Mutating a nanobody against an acyl carrier protein

The target is an acyl carrier protein from Streptomycetaceae: MTTSAPESTAQVVSSEEIRDMLLNLVASYLEQPVTDIRSDVKLLDYGLDSIFALTLCGDVEDEYGIEVKSTLAWDYPTIDAITGFLHEALSERV

The starting binder is a nanobody, numbered sequentially along its chain: QVQLVESGGGLVQAEGSLRLSCLVSGDITNILFLGWYRQAPGKQREFVARIYRNGNPFYADSVRGRFTISKDNSKKTLYLQMGSLQPEDTAVYYCRLRSRGTYWGQGTQVTVSS

Computed backbone of the complex, before any changes:
Amino acid sequence: MTTSAPESTAQVVSSEEIRDMLLNLVASYLEQPVTDIRSDVKLLDYGLDSIFALTLCGDVEDEYGIEVKSTLAWDYPTIDAITGFLHEALSERV
Amino acid sequence: QVQLVESGGGLVQAEGSLRLSCLVSGDITNILFLGWYRQAPGKQREFVARIYRNGNPFYADSVRGRFTISKDNSKKTLYLQMGSLQPEDTAVYYCRLRSRGTYWGQGTQVTVSS
Repeated sequence: MTTSAPESTAQVVSSEEIRDMLLNLVASYLEQPVTDIRSDVKLLDYGLDSIFALTLCGDVEDEYGIEVKSTLAWDYPTIDAITGFLHEALSERV
Repeated sequence: QVQLVESGGGLVQAEGSLRLSCLVSGDITNILFLGWYRQAPGKQREFVARIYRNGNPFYADSVRGRFTISKDNSKKTLYLQMGSLQPEDTAVYYCRLRSRGTYWGQGTQVTVSS
């Protein structure tokens, strides 16, 4: 008799959920409506500084329970790029 | 000092409905979002829904179309209207507030019988 393997029942965090969270975090830091933030624009083009970049890292770590490098926003310069990184990292954790 | 108190959980049959409430007390500034999370026995706590300061909601795929998150700022209360409940929705449901820090309620049990 084969044993069942009920591993991997954890819900995978979708790219859409991650992108939605990141758009709203960035909009909050800039004090702008989320509709003014595009996921394919470099964060530096919005004029975000190193304090913002570290705040983003902390908020991502708090939301998803992972560690990220303090260079996250430079290594992955758009919301789309950060979304892809996080989606992969969280999927590997599952 | 911020406190979150959930209520409205209970036992309900499949296809039934429940409405959860979360009363927020204390001085809170710069709220980013309020949300609901749930944890079934032996599983990780998972995201259910959140509502941002501007009123925009976001839902986990598993509940989209069945659950509705809302808030009443005058009553300082977050709501989760749960419809078309299924046994897999059985969990302890937690209210969460994200601002400069994060705050959790104590949880309320929802049990959906088949």

The site is largely helical and acidic, with the target's hydrophobic M21 lying among carboxylates. At the start, the binder's R50 forms salt bridges with target E17 and D20, while R96 pairs with target E63 and R98 with target D59 and D62. Binder Y52 hydrogen bonds to target D20, and binder F33 rests on target M21.

All structures and outcomes here are computed predictions, with no affinity measurements behind them. Each trial mutates the reference, meaning the best design so far.

Trial 1 makes L32A in CDR1. The mutant should, by prediction, bind the target more avidly than the reference. The leucine only grazes target N24, L25 and S28, whereas the alanine sits against N24 and L25, and the binder adopts a different pose. A smaller side chain plausibly lets the loop settle onto this helix. L32A is carried forward.

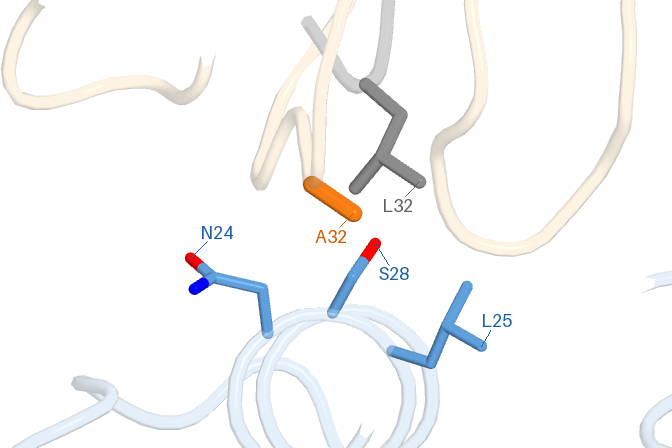
L32A with target N24, L25 and S28, showing the old side chain in gray, the new one in orange and target residues in blue. Each close-up shows one of several predicted models, with close polar atoms joined by dashes; a bond that most other predictions lack is treated as absent in the text.

Trial 2 makes Y52F in CDR2, and predicted binding is far worse than for the reference. In the current pose, the tyrosine hydrogen bonds to target E17 and lies across E17, D20, M21 and N24. Phenylalanine keeps the ring but lacks the hydroxyl, and the variant cannot be placed reliably. The hydroxyl may be what anchors the ring among these polar residues.

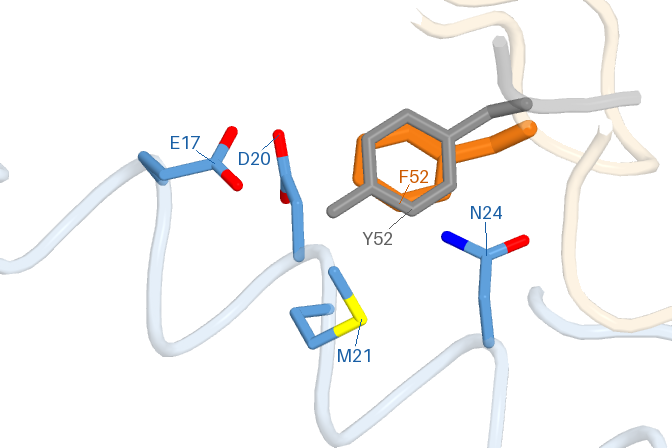
Y52F with target E17, D20, M21 and N24.

Trial 3 makes F58Y, also in CDR2. Against the reference, this variant loses heavily on predicted affinity. The phenylalanine rests on target V13 and E17, but with tyrosine no dependable binding mode emerges. An added hydroxyl could be costly to bury here, though there are no new contacts to check that against.

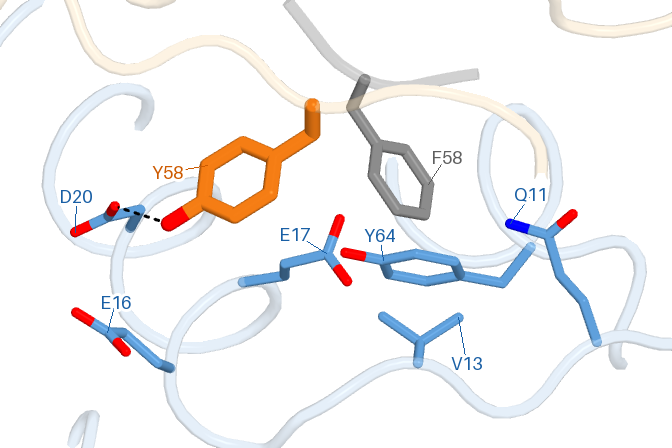
F58Y with target Q11, V13, E16, E17, D20 and Y64.

Trial 4 makes N30D in CDR1, which is predicted to be very unfavorable for binding. The asparagine makes a backbone hydrogen bond to target S28 and leans on target E31. Aspartate has nearly the same shape but would bring a negative charge next to that glutamate. Repulsion may be why the variant has no well-defined pose.

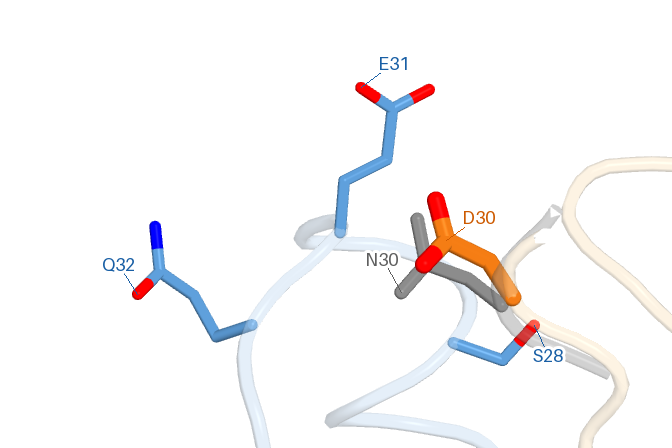
N30D laid onto the earlier design's pose, with target S28, E31 and Q32.

Trial 5 makes R98W in CDR3. From the modelling, it seems that this variant binds much less strongly than the reference. The arginine lies against target L25 and D59 and forms a salt bridge with D59. Tryptophan might suit the leucine, but it is bulky and offers the aspartate no countercharge, and its placement is uncertain.

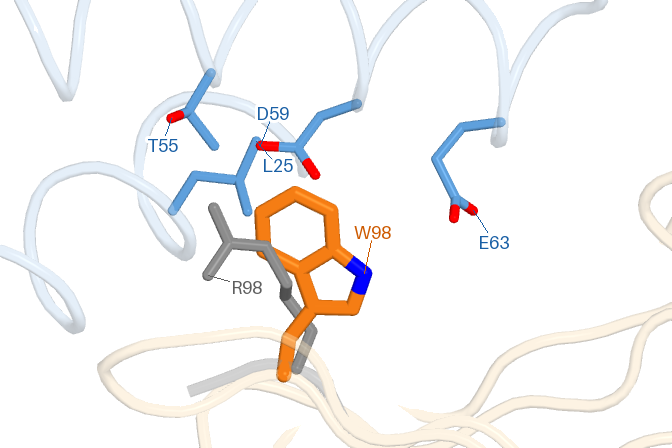
R98W laid onto the earlier design's pose, with target L25, T55, D59 and E63.

Trial 6 makes R100M in CDR3. The binder bearing it is predicted to underperform the reference by a wide margin. The arginine contacts target Y29 and pairs with target E31. Methionine retains a long, flexible chain, yet gives no trustworthy complex, which suggests that greasy contact cannot stand in for the charge.

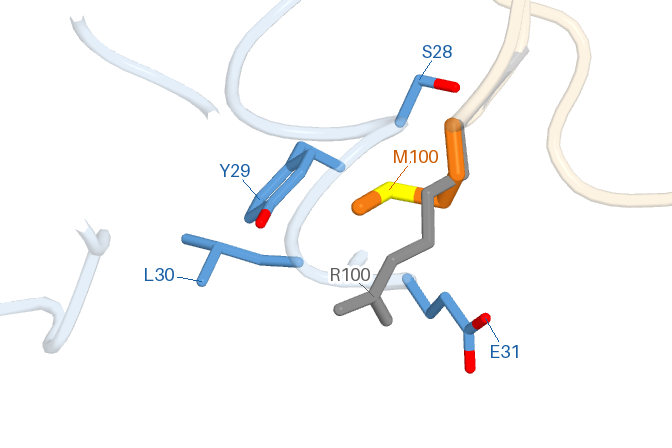
R100M laid onto the earlier design's pose, with target S28, Y29, L30 and E31.

Trial 7 makes R96Y at the base of CDR3. The mutant is expected to bind far less avidly than the reference. The arginine forms salt bridges with target D59, D62 and E63. A neutral tyrosine cannot balance this cluster of acids, a likely reason that the variant finds no clear pose.

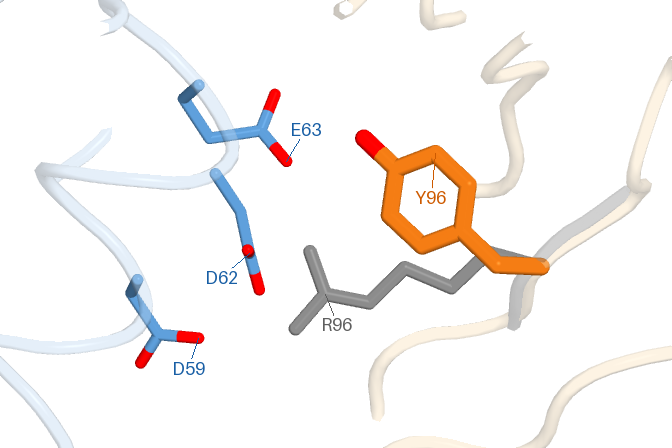
R96Y laid onto the earlier design's pose, with target D59, D62 and E63.

Trial 8 makes Y52D, and computed binding comes out far below the reference. Aspartate removes both the ring that covers target M21 and the hydroxyl that bonds to target E17, and it would place an acid near E17 and D20. No reliable pose results. Together with Y52F, this suggests that neither a ring alone nor a small polar group replaces tyrosine.

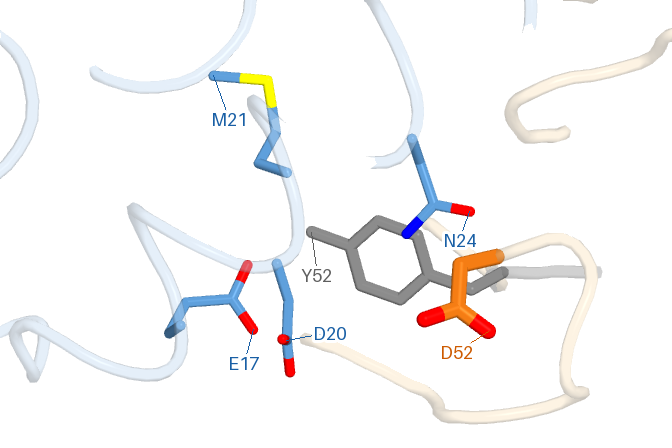
Y52D laid onto the earlier design's pose, with target E17, D20, M21 and N24.

Trial 9 makes R53N in CDR2. Against the reference, the variant wins on predicted affinity. Neither arginine nor asparagine keeps a consistent contact with the target here, although binder N30 now also rests against target S28. The effect may be indirect, and the contacts do not explain it. R53N joins L32A in the reference.

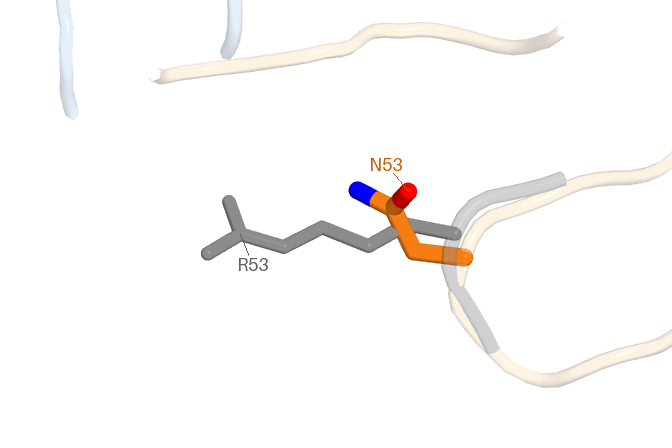
R53N, with no target residue close enough to be drawn.

Trial 10 makes Y52F on this new background, where it is computed to be strongly unfavorable for binding. The tyrosine hydrogen bonds to target E17 and touches E17, M21 and N24. Phenylalanine again leaves the pose unresolved, strengthening the inference that the hydroxyl matters.

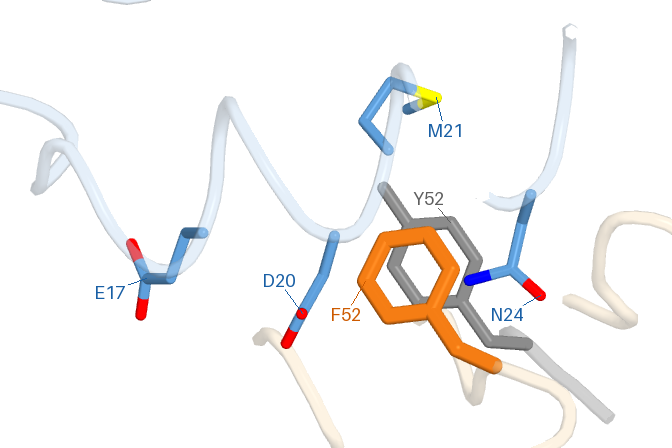
Y52F with target E17, D20, M21 and N24.

Trial 11 makes A32Q. It seems from the prediction that this variant binds much less strongly than the reference. The alanine fits against target N24 and L25, whereas the glutamine hydrogen bonds to target D59 in a shifted pose. Binder F47 gains contact with target E17, and binder R50 gains a salt bridge with target D20 and contact with M21. However, binder N30 loses its hold on target S28 and E31. Since alanine fares better than both leucine and glutamine, small size appears more valuable here than an extra hydrogen bond.

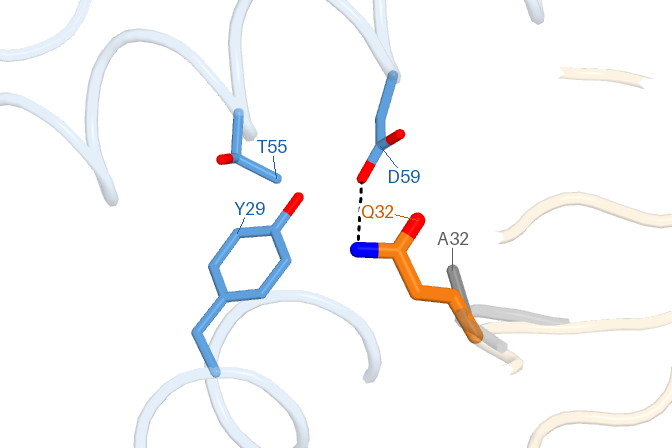
A32Q with the old binder laid onto the new pose, showing target Y29, T55 and D59.

Trial 12 makes F58Y, now alongside R53N. The binder bearing it underperforms the reference in predicted binding. This time the tyrosine can be placed: it keeps the phenylalanine's contact with target E17 but loses the one with V13. The more polar ring may be a poorer partner for that valine.

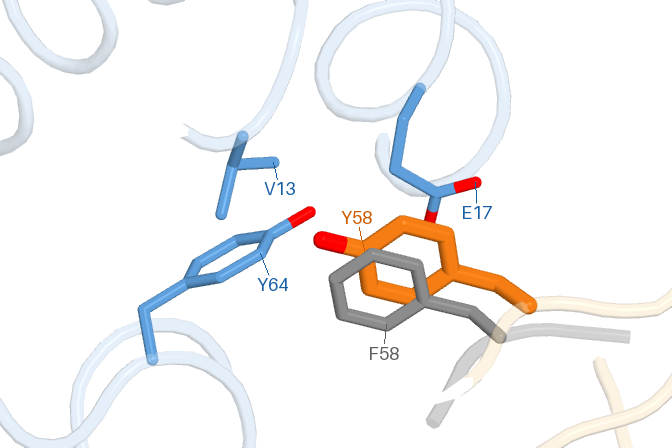
F58Y with target V13, E17 and Y64.

Trial 13 makes S99I in CDR3. This mutant should, according to the model, bind far less avidly than the reference. The serine hydrogen bonds to target S28 through the backbone, which isoleucine could in principle also do, but the variant has no convincing pose. A bulky, branched side chain may crowd the interface or distort the loop.

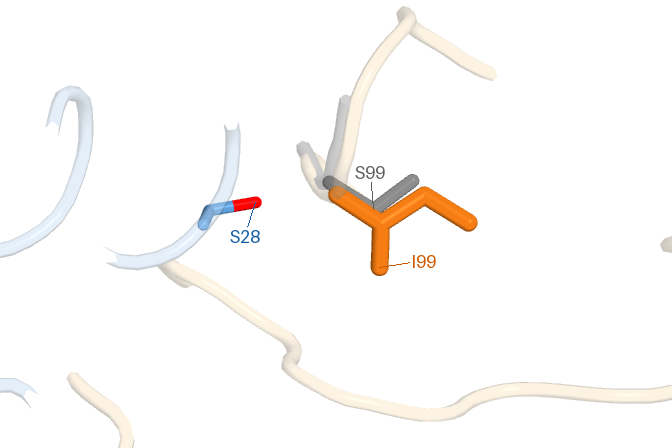
S99I laid onto the earlier design's pose, with target S28.

Trial 14 makes R100D, and predicted binding falls far short of the reference. The arginine makes a backbone hydrogen bond to target S28, touches Y29 and forms a salt bridge with E31. Aspartate would turn that attraction into repulsion, and the complex cannot be modelled with confidence. As with methionine, the loss of positive charge is a plausible cause.

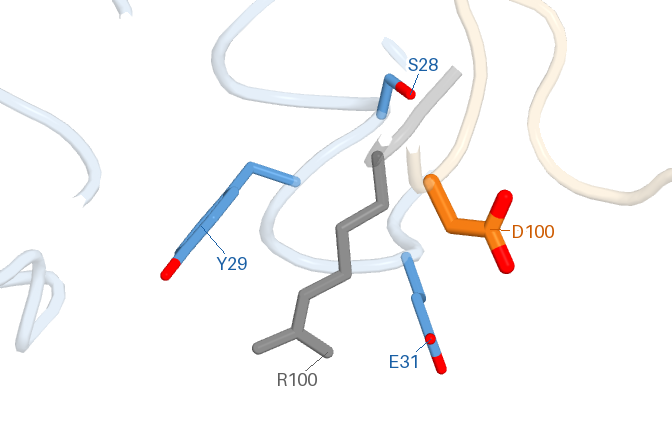
R100D laid onto the earlier design's pose, with target S28, Y29 and E31.

Trial 15 makes R98K. Against the reference, this variant wins on computed affinity. Lysine preserves the arginine's salt bridge with target D59 and its contact with L25, and also packs against D59. Elsewhere, binder R50, Y52 and F58 pick up contacts with target M21, D20 and Q11, respectively, while binder F33 lets go of target L25 and binder Y37 loses its hydrogen bond and packing with target E63. Unlike tryptophan, lysine keeps the charge, and its slimmer tip may allow a better fit. R98K is carried forward.

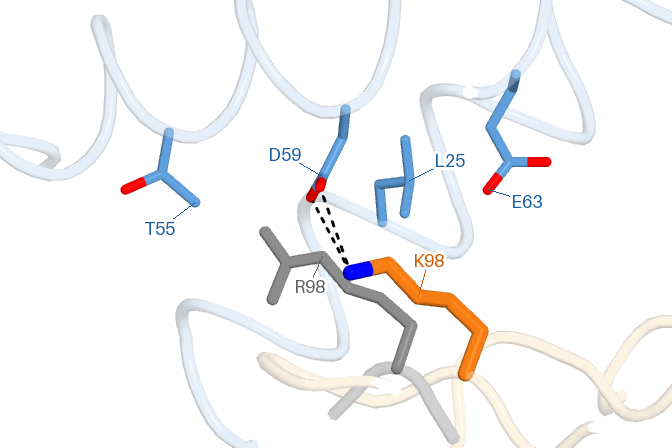
R98K with target L25, T55, D59 and E63.

Trial 16 makes F58Y in the presence of K98, and it is predicted to be unfavorable for binding. The phenylalanine rests on target Q11 and E17. Tyrosine keeps the E17 contact and trades packing on Q11 for a hydrogen bond to it. Binder F33 and Y37 regain their contacts with target L25 and E63, but binder N30 comes away from target S28. Tyrosine trails phenylalanine on every background tried, so the hydroxyl seems a poor fit even when it finds a partner.

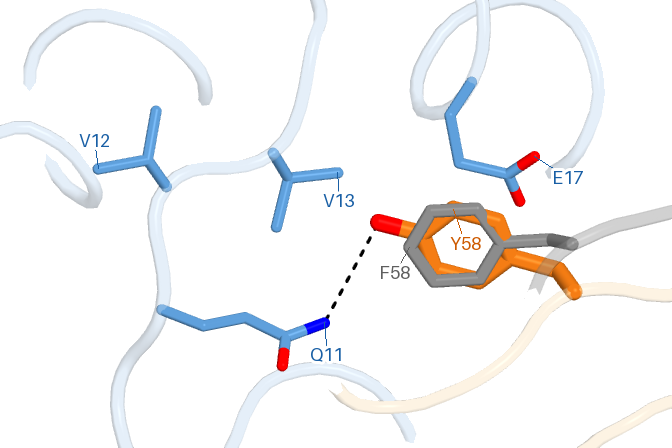
F58Y with target Q11, V12, V13 and E17.

Trial 17 makes T29P in CDR1. In the prediction, the variant seems to bind about as strongly as the reference. Neither residue has a lasting contact with the target, and the neighboring binder N30 loses only its packing on target S28. The loop apparently tolerates proline without benefit, so T29 stays.

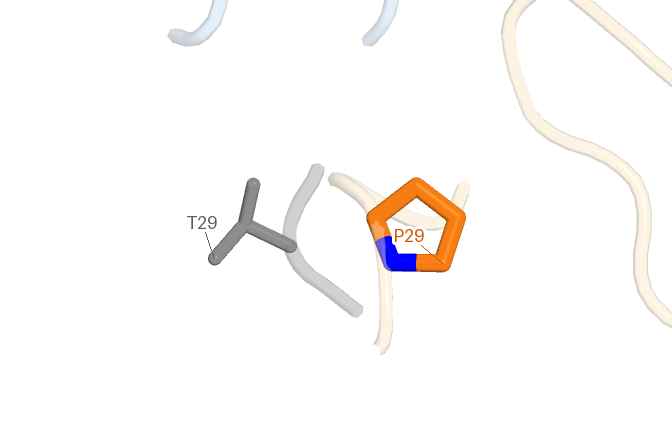
T29P, with no target residue close enough to be drawn.

The best design overall is L32A/R53N/R98K, which has a confidently modelled interface and is predicted to bind far better than the starting nanobody: QVQLVESGGGLVQAEGSLRLSCLVSGDITNIAFLGWYRQAPGKQREFVARIYNNGNPFYADSVRGRFTISKDNSKKTLYLQMGSLQPEDTAVYYCRLKSRGTYWGQGTQVTVSS

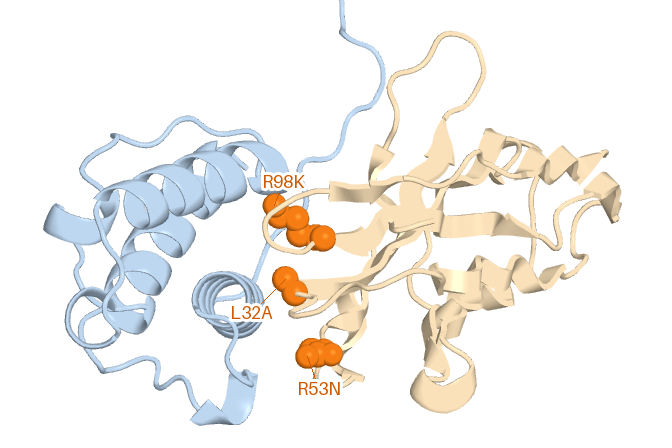
The whole final complex, with the target in pale blue, the binder in pale orange and the side chains that differ from the start as orange spheres.

For this target, the predictions favor positive charge where the binder meets acids. Binder R50 pairs with target E17, R96 with E63 and K98 with D59, and lysine is preferred to arginine at position 98. Arginine is also favored at binder position 100, although in the final model it rests on target F52 instead of pairing with E31. Charge is not needed everywhere, as asparagine is preferred at position 53, which makes no direct contact.

The predictions also favor a small alanine at binder position 32 against target N24 and L25, a neutral asparagine at 30 beside target S28 and E31, and serine over isoleucine at 99. The aromatics have distinct needs: tyrosine at 52 to cover target M21 and hydrogen bond to E17, and phenylalanine at 58 against target Q11 and E17. Binder F33, N56, Y59 and D61 complete the modelled interface but are untested. The changes to avoid are acids at 30, 52 or 100, loss of positive charge at 96, 98 or 100, added bulk at 32 or 99, and swapping tyrosine and phenylalanine at either 52 or 58.